# Mutating a nanobody against a DinB-like domain-containing protein

The target was a DinB-like domain-containing protein from the Terrabacteria group.

Target sequence: MQVNWHAEVSAQLTWYWDHVFRPSLEGLTDEEYLWEPVGNCWTVRPAGNGAFRCDWSWPTPTPPPFTTIAWRLCHLGANVMGIRANQHFGDGALTIEGIRWPGRAKDAVDFVEQAYRDWTSGVAALDEAGLARRSGYYEGPFSDQPLATLVLHVNREVVHHAAGIAQLRELYRDRRTIIPPPRPH

Starting nanobody sequence: QVQLQESGGGLVQAGGSLRLSCAASGSISGDYWIGWYRQAPGKQRELVAAISNRGTIVYANSVKGRFTISRDNAANTVYLQMNSLKPEDTAVYYCNVLLFIERDDFLQYWGQGTQVTVSS

Structure prediction before any mutation:
Amino acid sequence: MQVNWHAEVSAQLTWYWDHVFRPSLEGLTDEEYLWEPVGNCWTVRPAGNGAFRCDWSWPTPTPPPFTTIAWRLCHLGANVMGIRANQHFGDGALTIEGIRWPGRAKDAVDFVEQAYRDWTSGVAALDEAGLARRSGYYEGPFSDQPLATLVLHVNREVVHHAAGIAQLRELYRDRRTIIPPPRPH
Amino acid sequence: QVQLQESGGGLVQAGGSLRLSCAASGSISGDYWIGWYRQAPGKQRELVAAISNRGTIVYANSVKGRFTISRDNAANTVYLQMNSLKPEDTAVYYCNVLLFIERDDFLQYWGQGTQVTVSS
């Protein structure tokens, strides 16, 4: 029995998206999208003139900031899939500075869906030889890894952040019953 | 944001040497890679050399033994010493910083590039 590894690697993401992640975004409101359960979160914030910015600083603070649903959706739509799809399957012109950050839940869902379609259609157009090619200079010091390694990395990042979003949605649902910490003396 | 300024490019005869410099504005502490890429006419951009914050160095096979990457942390500057230059080394050389956002994801910042031309 021969395994179609292109189909298996692609289906890992597309099955998870269709049956788990995309359904888990139903009913997402702006309040939940931007909910900050603790202080000093990284999130999406107004940047003036109707624009938004996504929190980021380098070096990353210690300890790392808590990330909101907004931040995680924006990270998936920009860093994980959108810019990568443009680099590997498009004209390479999309940069982090060119991202129009979504300030509202509906826009964020559209944003991540477009990035998902751009990424998955690019992967679907590859054959096994395409997956075996070097990932190239966009991946920096990892440029000699097979493109398949990058595809598996993207699958992992989507599952990782989607699980975090799902957990945040459960916490938000039950937020009024979260046990408060003991008061400091 | 990181801004990068390359210098040191130019015209040199085959067998000659050049030293490229890349000055980074802003903080470059934490987990990062900084390095040099090149793009010859009609070719894809390729890694030349990179150095991590931990001192790990990667070279392209085509430049090993001829090129040396180094950095001066006090001046936020990385250098590429290019010896025994060949006409095949002719390209625009770009400085790049790769900054980790999370454990295994990153952003990249590019300089504008400096031309290196090696005449035969």

All structures and effects on binding were computed rather than measured.

## D31E

The D31E candidate was predicted to bind about as tightly as the starting design, which remained the reference, the best design so far. Aspartate and the longer glutamate both only grazed target Trp58 from this CDR1 position.

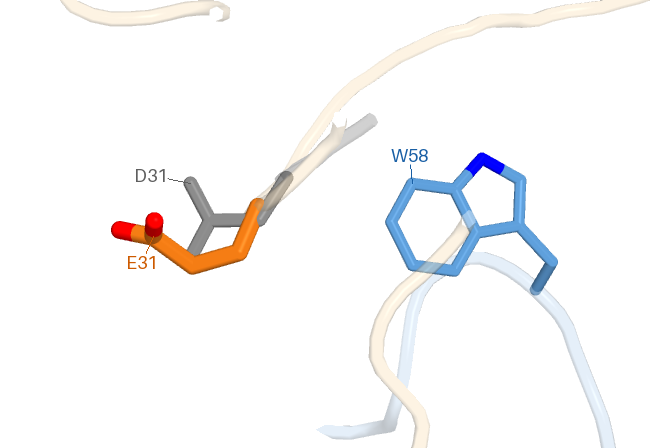
D31E near target Trp58, with the old side chain gray, the new one orange and the target blue. Here and below, any dashes link polar atoms that lie close in one sampled model; the discussion ignores those that don't recur across predictions.

## L98I

Compared with the reference, L98I was judged worse in predicted binding. Binder Leu98, in CDR3, had rested against target Pro141. Isoleucine branches closer to the backbone and may have fitted less well, but the candidate could not be placed reliably.

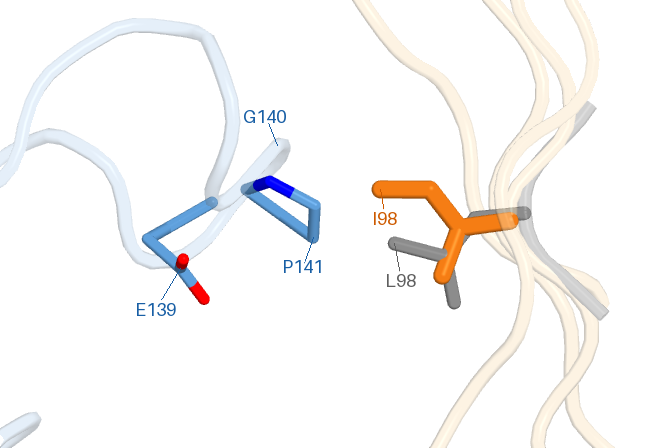
L98I beside target Glu139, Gly140 and Pro141.

## G30Y

The G30Y mutation decreased the binder's predicted affinity. Gly30 of CDR1 had just brushed target Pro59. A bulky ring might have crowded the loop or restricted its backbone, although no dependable pose emerged to show this.

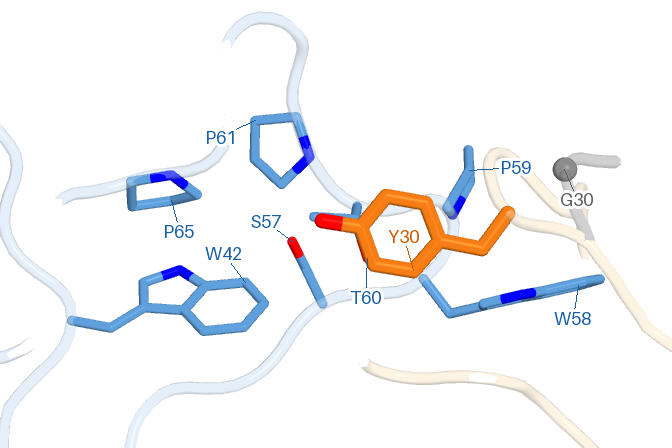
G30Y laid onto the earlier pose, with target residues including Trp58, Pro59 and Thr60.

## W33I

In the predictions, W33I performed far worse than the reference. Binder Trp33 had packed against target Pro141, and with isoleucine the binding geometry became uncertain. Aromatic faces pair well with proline rings, so the loss of the broad indole probably mattered.

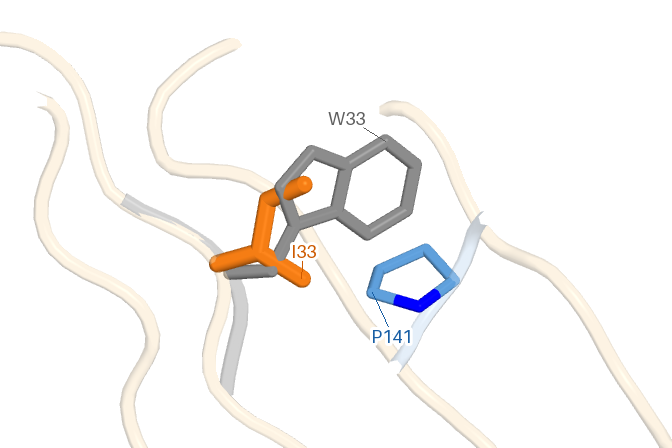
W33I beside target Pro141.

## L98Y and D105F

With L98Y and D105F, modelled binding was far tighter, and this candidate became the reference. Binder Tyr98 kept leucine's contact with target Pro141 and extended it across Glu139 and Gly140.

Binder Asp105 had made a hydrogen bond to target His75 and a salt bridge to Arg84, but lay near the target's like-charged Glu157. Phe105 instead nestled against target Trp56, Trp71, His75 and Asn79. Elsewhere, binder Leu47 and Val58 gained contacts, Ile101 shifted to target Trp42, and binder Glu102 lost its hydrogen bond to target His161. Broader packing and less repulsion plausibly explained the gain, but neither mutation was tested alone.

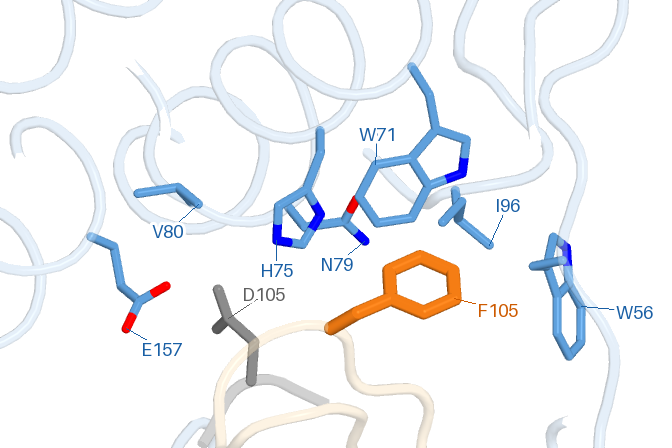
D105F among target residues including Trp56, Trp71, His75 and Asn79.

## S27V and I101T

The S27V and I101T candidate was judged equivalent in predicted binding, so the reference stood. Binder residue 27 stayed at the fringe of target Trp58 and Pro59. The smaller Thr101 gave up isoleucine's packing against target Trp42, suggesting that this contact was dispensable.

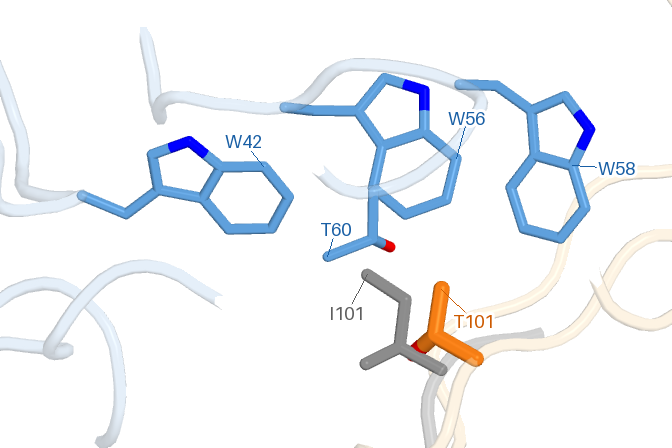
I101T with target Trp42, Trp56, Trp58 and Thr60.

## E102S

E102S left predicted affinity essentially unchanged and was not retained. The pose differed, but neither the reference's Glu102 nor the new serine held a consistent contact with the target.

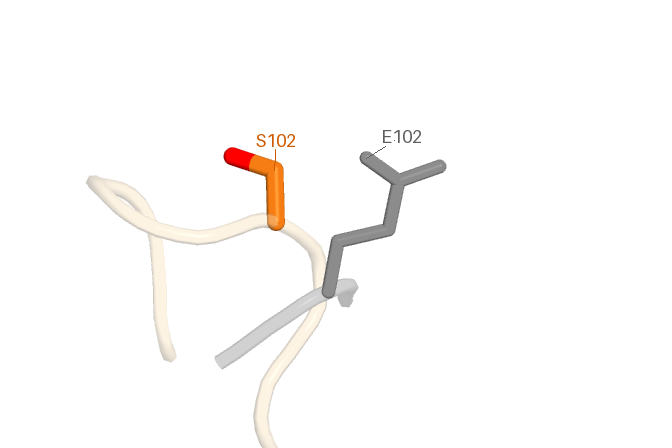
E102S with the old binder laid onto the new pose and no target residue close enough to draw.

## L99N and F106D

The L99N and F106D candidate performed far worse than the reference in modelled binding. Binder Asn99 still lay against target Trp58, as leucine had. Where binder Phe106 had packed against target Arg84, Asp106 formed a salt bridge with it and touched target Asn79. Binder Val97 and Tyr109 also reached target Trp58, while binder Tyr98 lost target Glu139.

The cost of stripping water from the new polar groups may have outweighed the added contacts, though the two mutations' effects could not be separated.

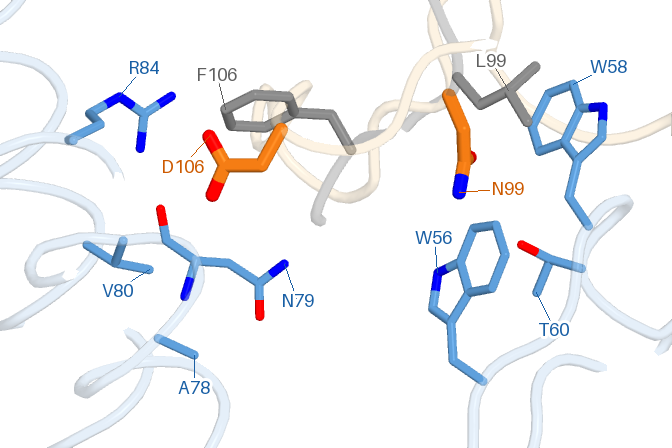
F106D and L99N with target residues including Trp58, Asn79 and Arg84.

## L99M

L99M was expected to bind on par with the reference and was set aside. Methionine preserved the binder's packing against target Trp58, consistent with one nonpolar chain standing in for another.

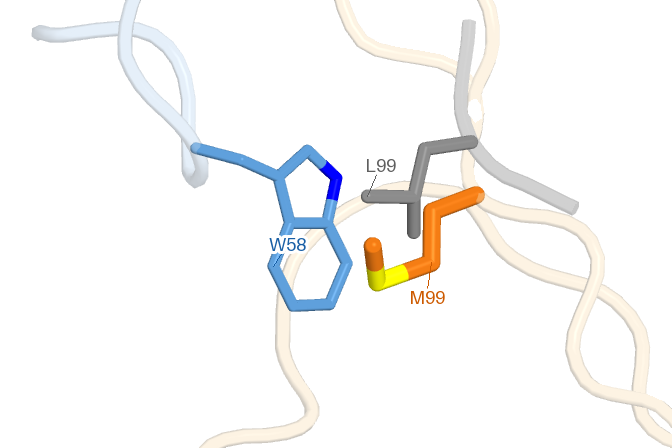
L99M beside target Trp58.

## Y32R and V58G

With Y32R and V58G, predicted binding was judged far worse than that of the reference. Binder Tyr32 had leaned on target Trp58, which arginine hardly reached. In CDR2, glycine removed Val58's contact with target Pro141. Binder Leu47, Tyr98 and Phe106 also lost contacts, suggesting a wider loosening that either mutation could have caused.

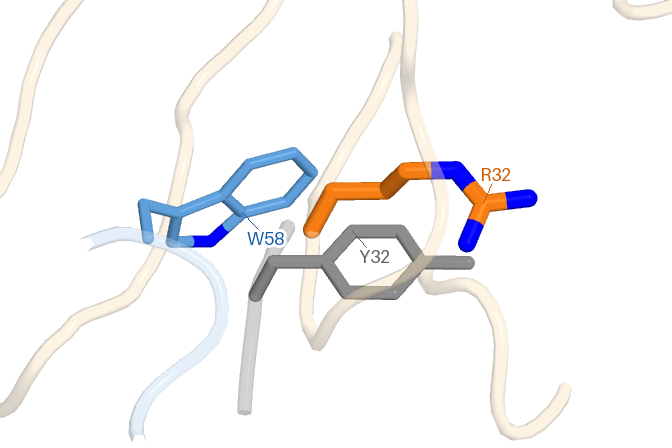
Y32R beside target Trp58.

## S29L

The S29L mutation did not appreciably alter computed affinity, and the reference was kept. Leucine settled against target Pro59, which serine had only skimmed. Binder Val58 and Phe106, however, parted from target Pro141 and Arg84, respectively, perhaps offsetting the gain.

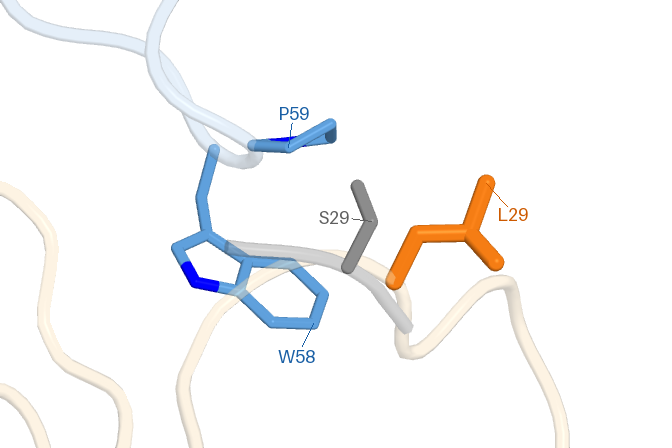
S29L with target Trp58 and Pro59.

## S29L and D104W

Together, S29L and D104W were predicted to perform worse than the reference. Binder Leu29 again met target Pro59, and its neutral effect alone pointed to D104W as the cause.

Binder Asp104 had hydrogen-bonded to target His75 and His153 and formed a salt bridge with Arg84. Tryptophan kept only the packing against target His153 and Glu157. Those polar bonds were apparently worth more than relief from the nearby negative charge of Glu157.

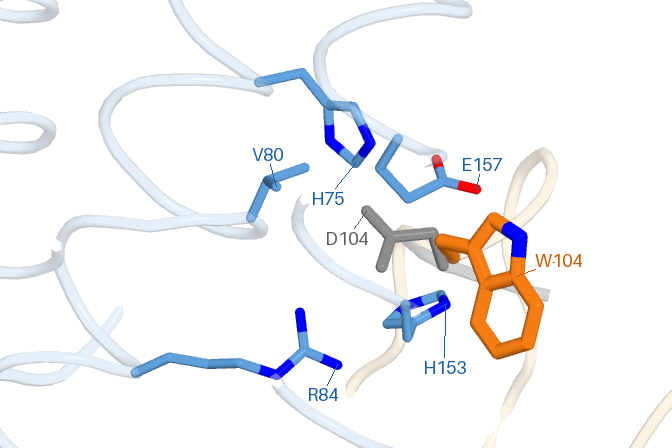
D104W with target His75, Val80, Arg84, His153 and Glu157.

## F105W and F106S

The F105W and F106S candidate was modelled as binding about as tightly as the reference and was not adopted. Binder Trp105 gave up target His75 but reached target Cys54, Ile96 and Trp101. Ser106 lost phenylalanine's contact with target Arg84, and binder Tyr32 and Leu107 also lost packing. Gains and losses may have balanced.

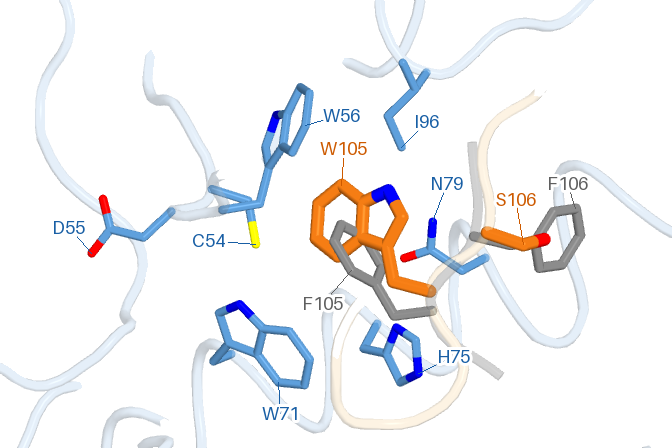
F105W and F106S with target residues including Cys54, Trp56, Trp71 and Ile96.

## F100I

F100I was judged better in predicted binding and joined L98Y and D105F in a new reference. Binder Phe100 had lacked a stable target contact in the previous reference, and isoleucine only brushed target Trp58 and Thr60.

The benefit therefore seemed indirect, perhaps arising from a resettled CDR3. The backbone of binder Ile101 gained a hydrogen bond to target Thr60, and binder Arg103 formed a salt bridge with target Glu157, although binder Phe106 left target Arg84.

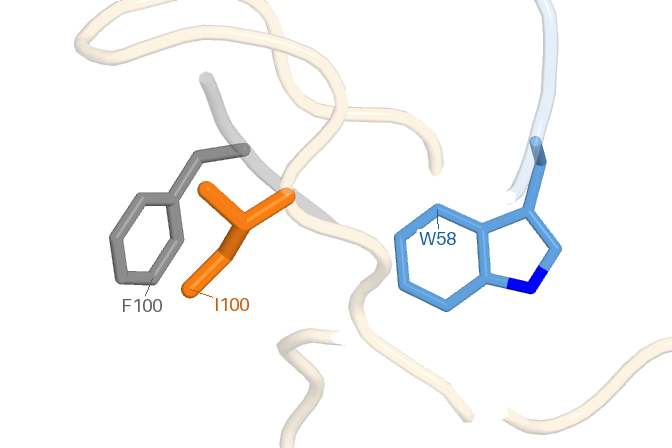
F100I near target Trp58.

## F105W

On its own, F105W made little difference to predicted affinity and was not carried forward. Binder Phe105 now lay against target Trp56, Asn79 and Ile96, and tryptophan added Cys54, Trp71 and His75. The wider contact brought no clear benefit, suggesting that phenylalanine already sufficed.

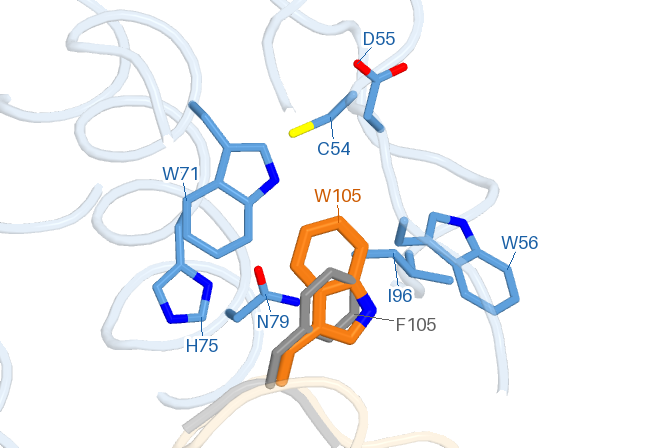
F105W with target residues including Trp56, Trp71, His75 and Asn79.

## R54T and Q108H

In the predictions, R54T with Q108H performed on par with the reference, which stayed in place. Binder residue 54 had no lasting target contact in either form. His108 retained glutamine's hydrogen bond to the backbone of target Tyr138 and added packing there, while binder Tyr37 lost its hydrogen bond to the backbone of target Gly140.

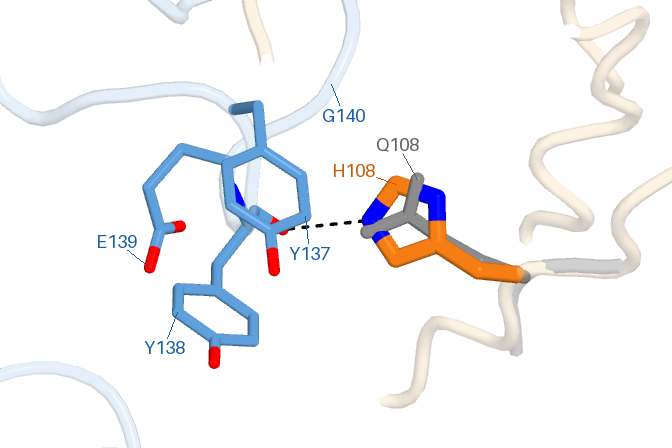
Q108H with target Tyr137, Tyr138, Glu139 and Gly140.

## I34M and Q108H

The I34M and Q108H candidate was expected to bind much like the reference and did not replace it. Neither side chain at binder position 34 engaged the target steadily. His108 again bonded to the backbone of target Tyr138. Binder Tyr37 lost its bond to target Gly140, while the backbone of binder Asp31 gained one to target Trp58.

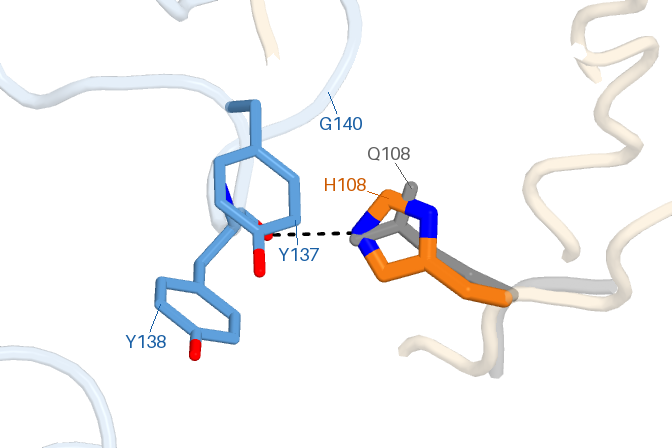
Q108H with target Tyr137, Tyr138 and Gly140.

## The final design: L98Y, F100I and D105F

The best design overall carried L98Y, F100I and D105F. It was predicted to bind far better than the starting nanobody, with a confidently modelled interface.

Final sequence: QVQLQESGGGLVQAGGSLRLSCAASGSISGDYWIGWYRQAPGKQRELVAAISNRGTIVYANSVKGRFTISRDNAANTVYLQMNSLKPEDTAVYYCNVYLIIERDFFLQYWGQGTQVTVSS

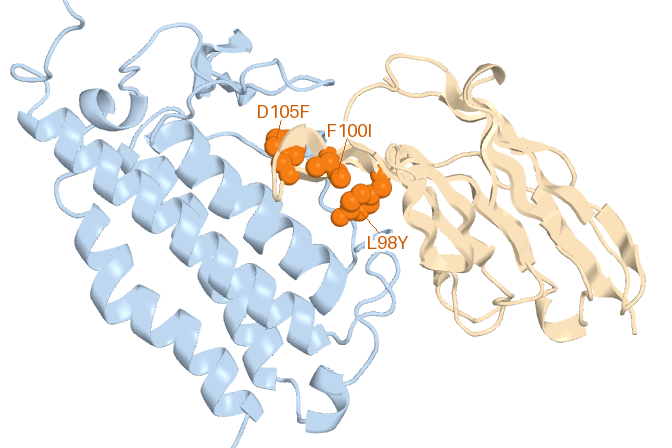
The final complex, with the target pale blue, the binder pale orange and the side chains changed by L98Y, F100I and D105F as orange spheres.

## What the predictions favored

The predictions favored aromatic binder residues at positions 33 and 98 against the target's Pro141 loop, with framework Tyr37, Arg45, Leu47 and Trp110 lining the stretch from target Tyr137 to Ser143. At binder position 105, phenylalanine or tryptophan suited the surface around target Trp56, Asn79 and Ile96. Target Trp58 was well served by binder Tyr32 and by leucine or methionine at 99.

Polar binder residues fitted where they had specific partners: Asp104 with target Arg84 and His153, Arg103 with target Glu157, and glutamine or histidine at 108 with the backbone of target Tyr138. Isoleucine was preferred to phenylalanine at binder position 100, probably for its effect on neighboring residues.

The mutations to avoid were G30Y, W33I, L98I and probably D104W, along with the pairs L99N with F106D and Y32R with V58G. A larger ring or a new salt bridge did not guarantee tighter predicted binding.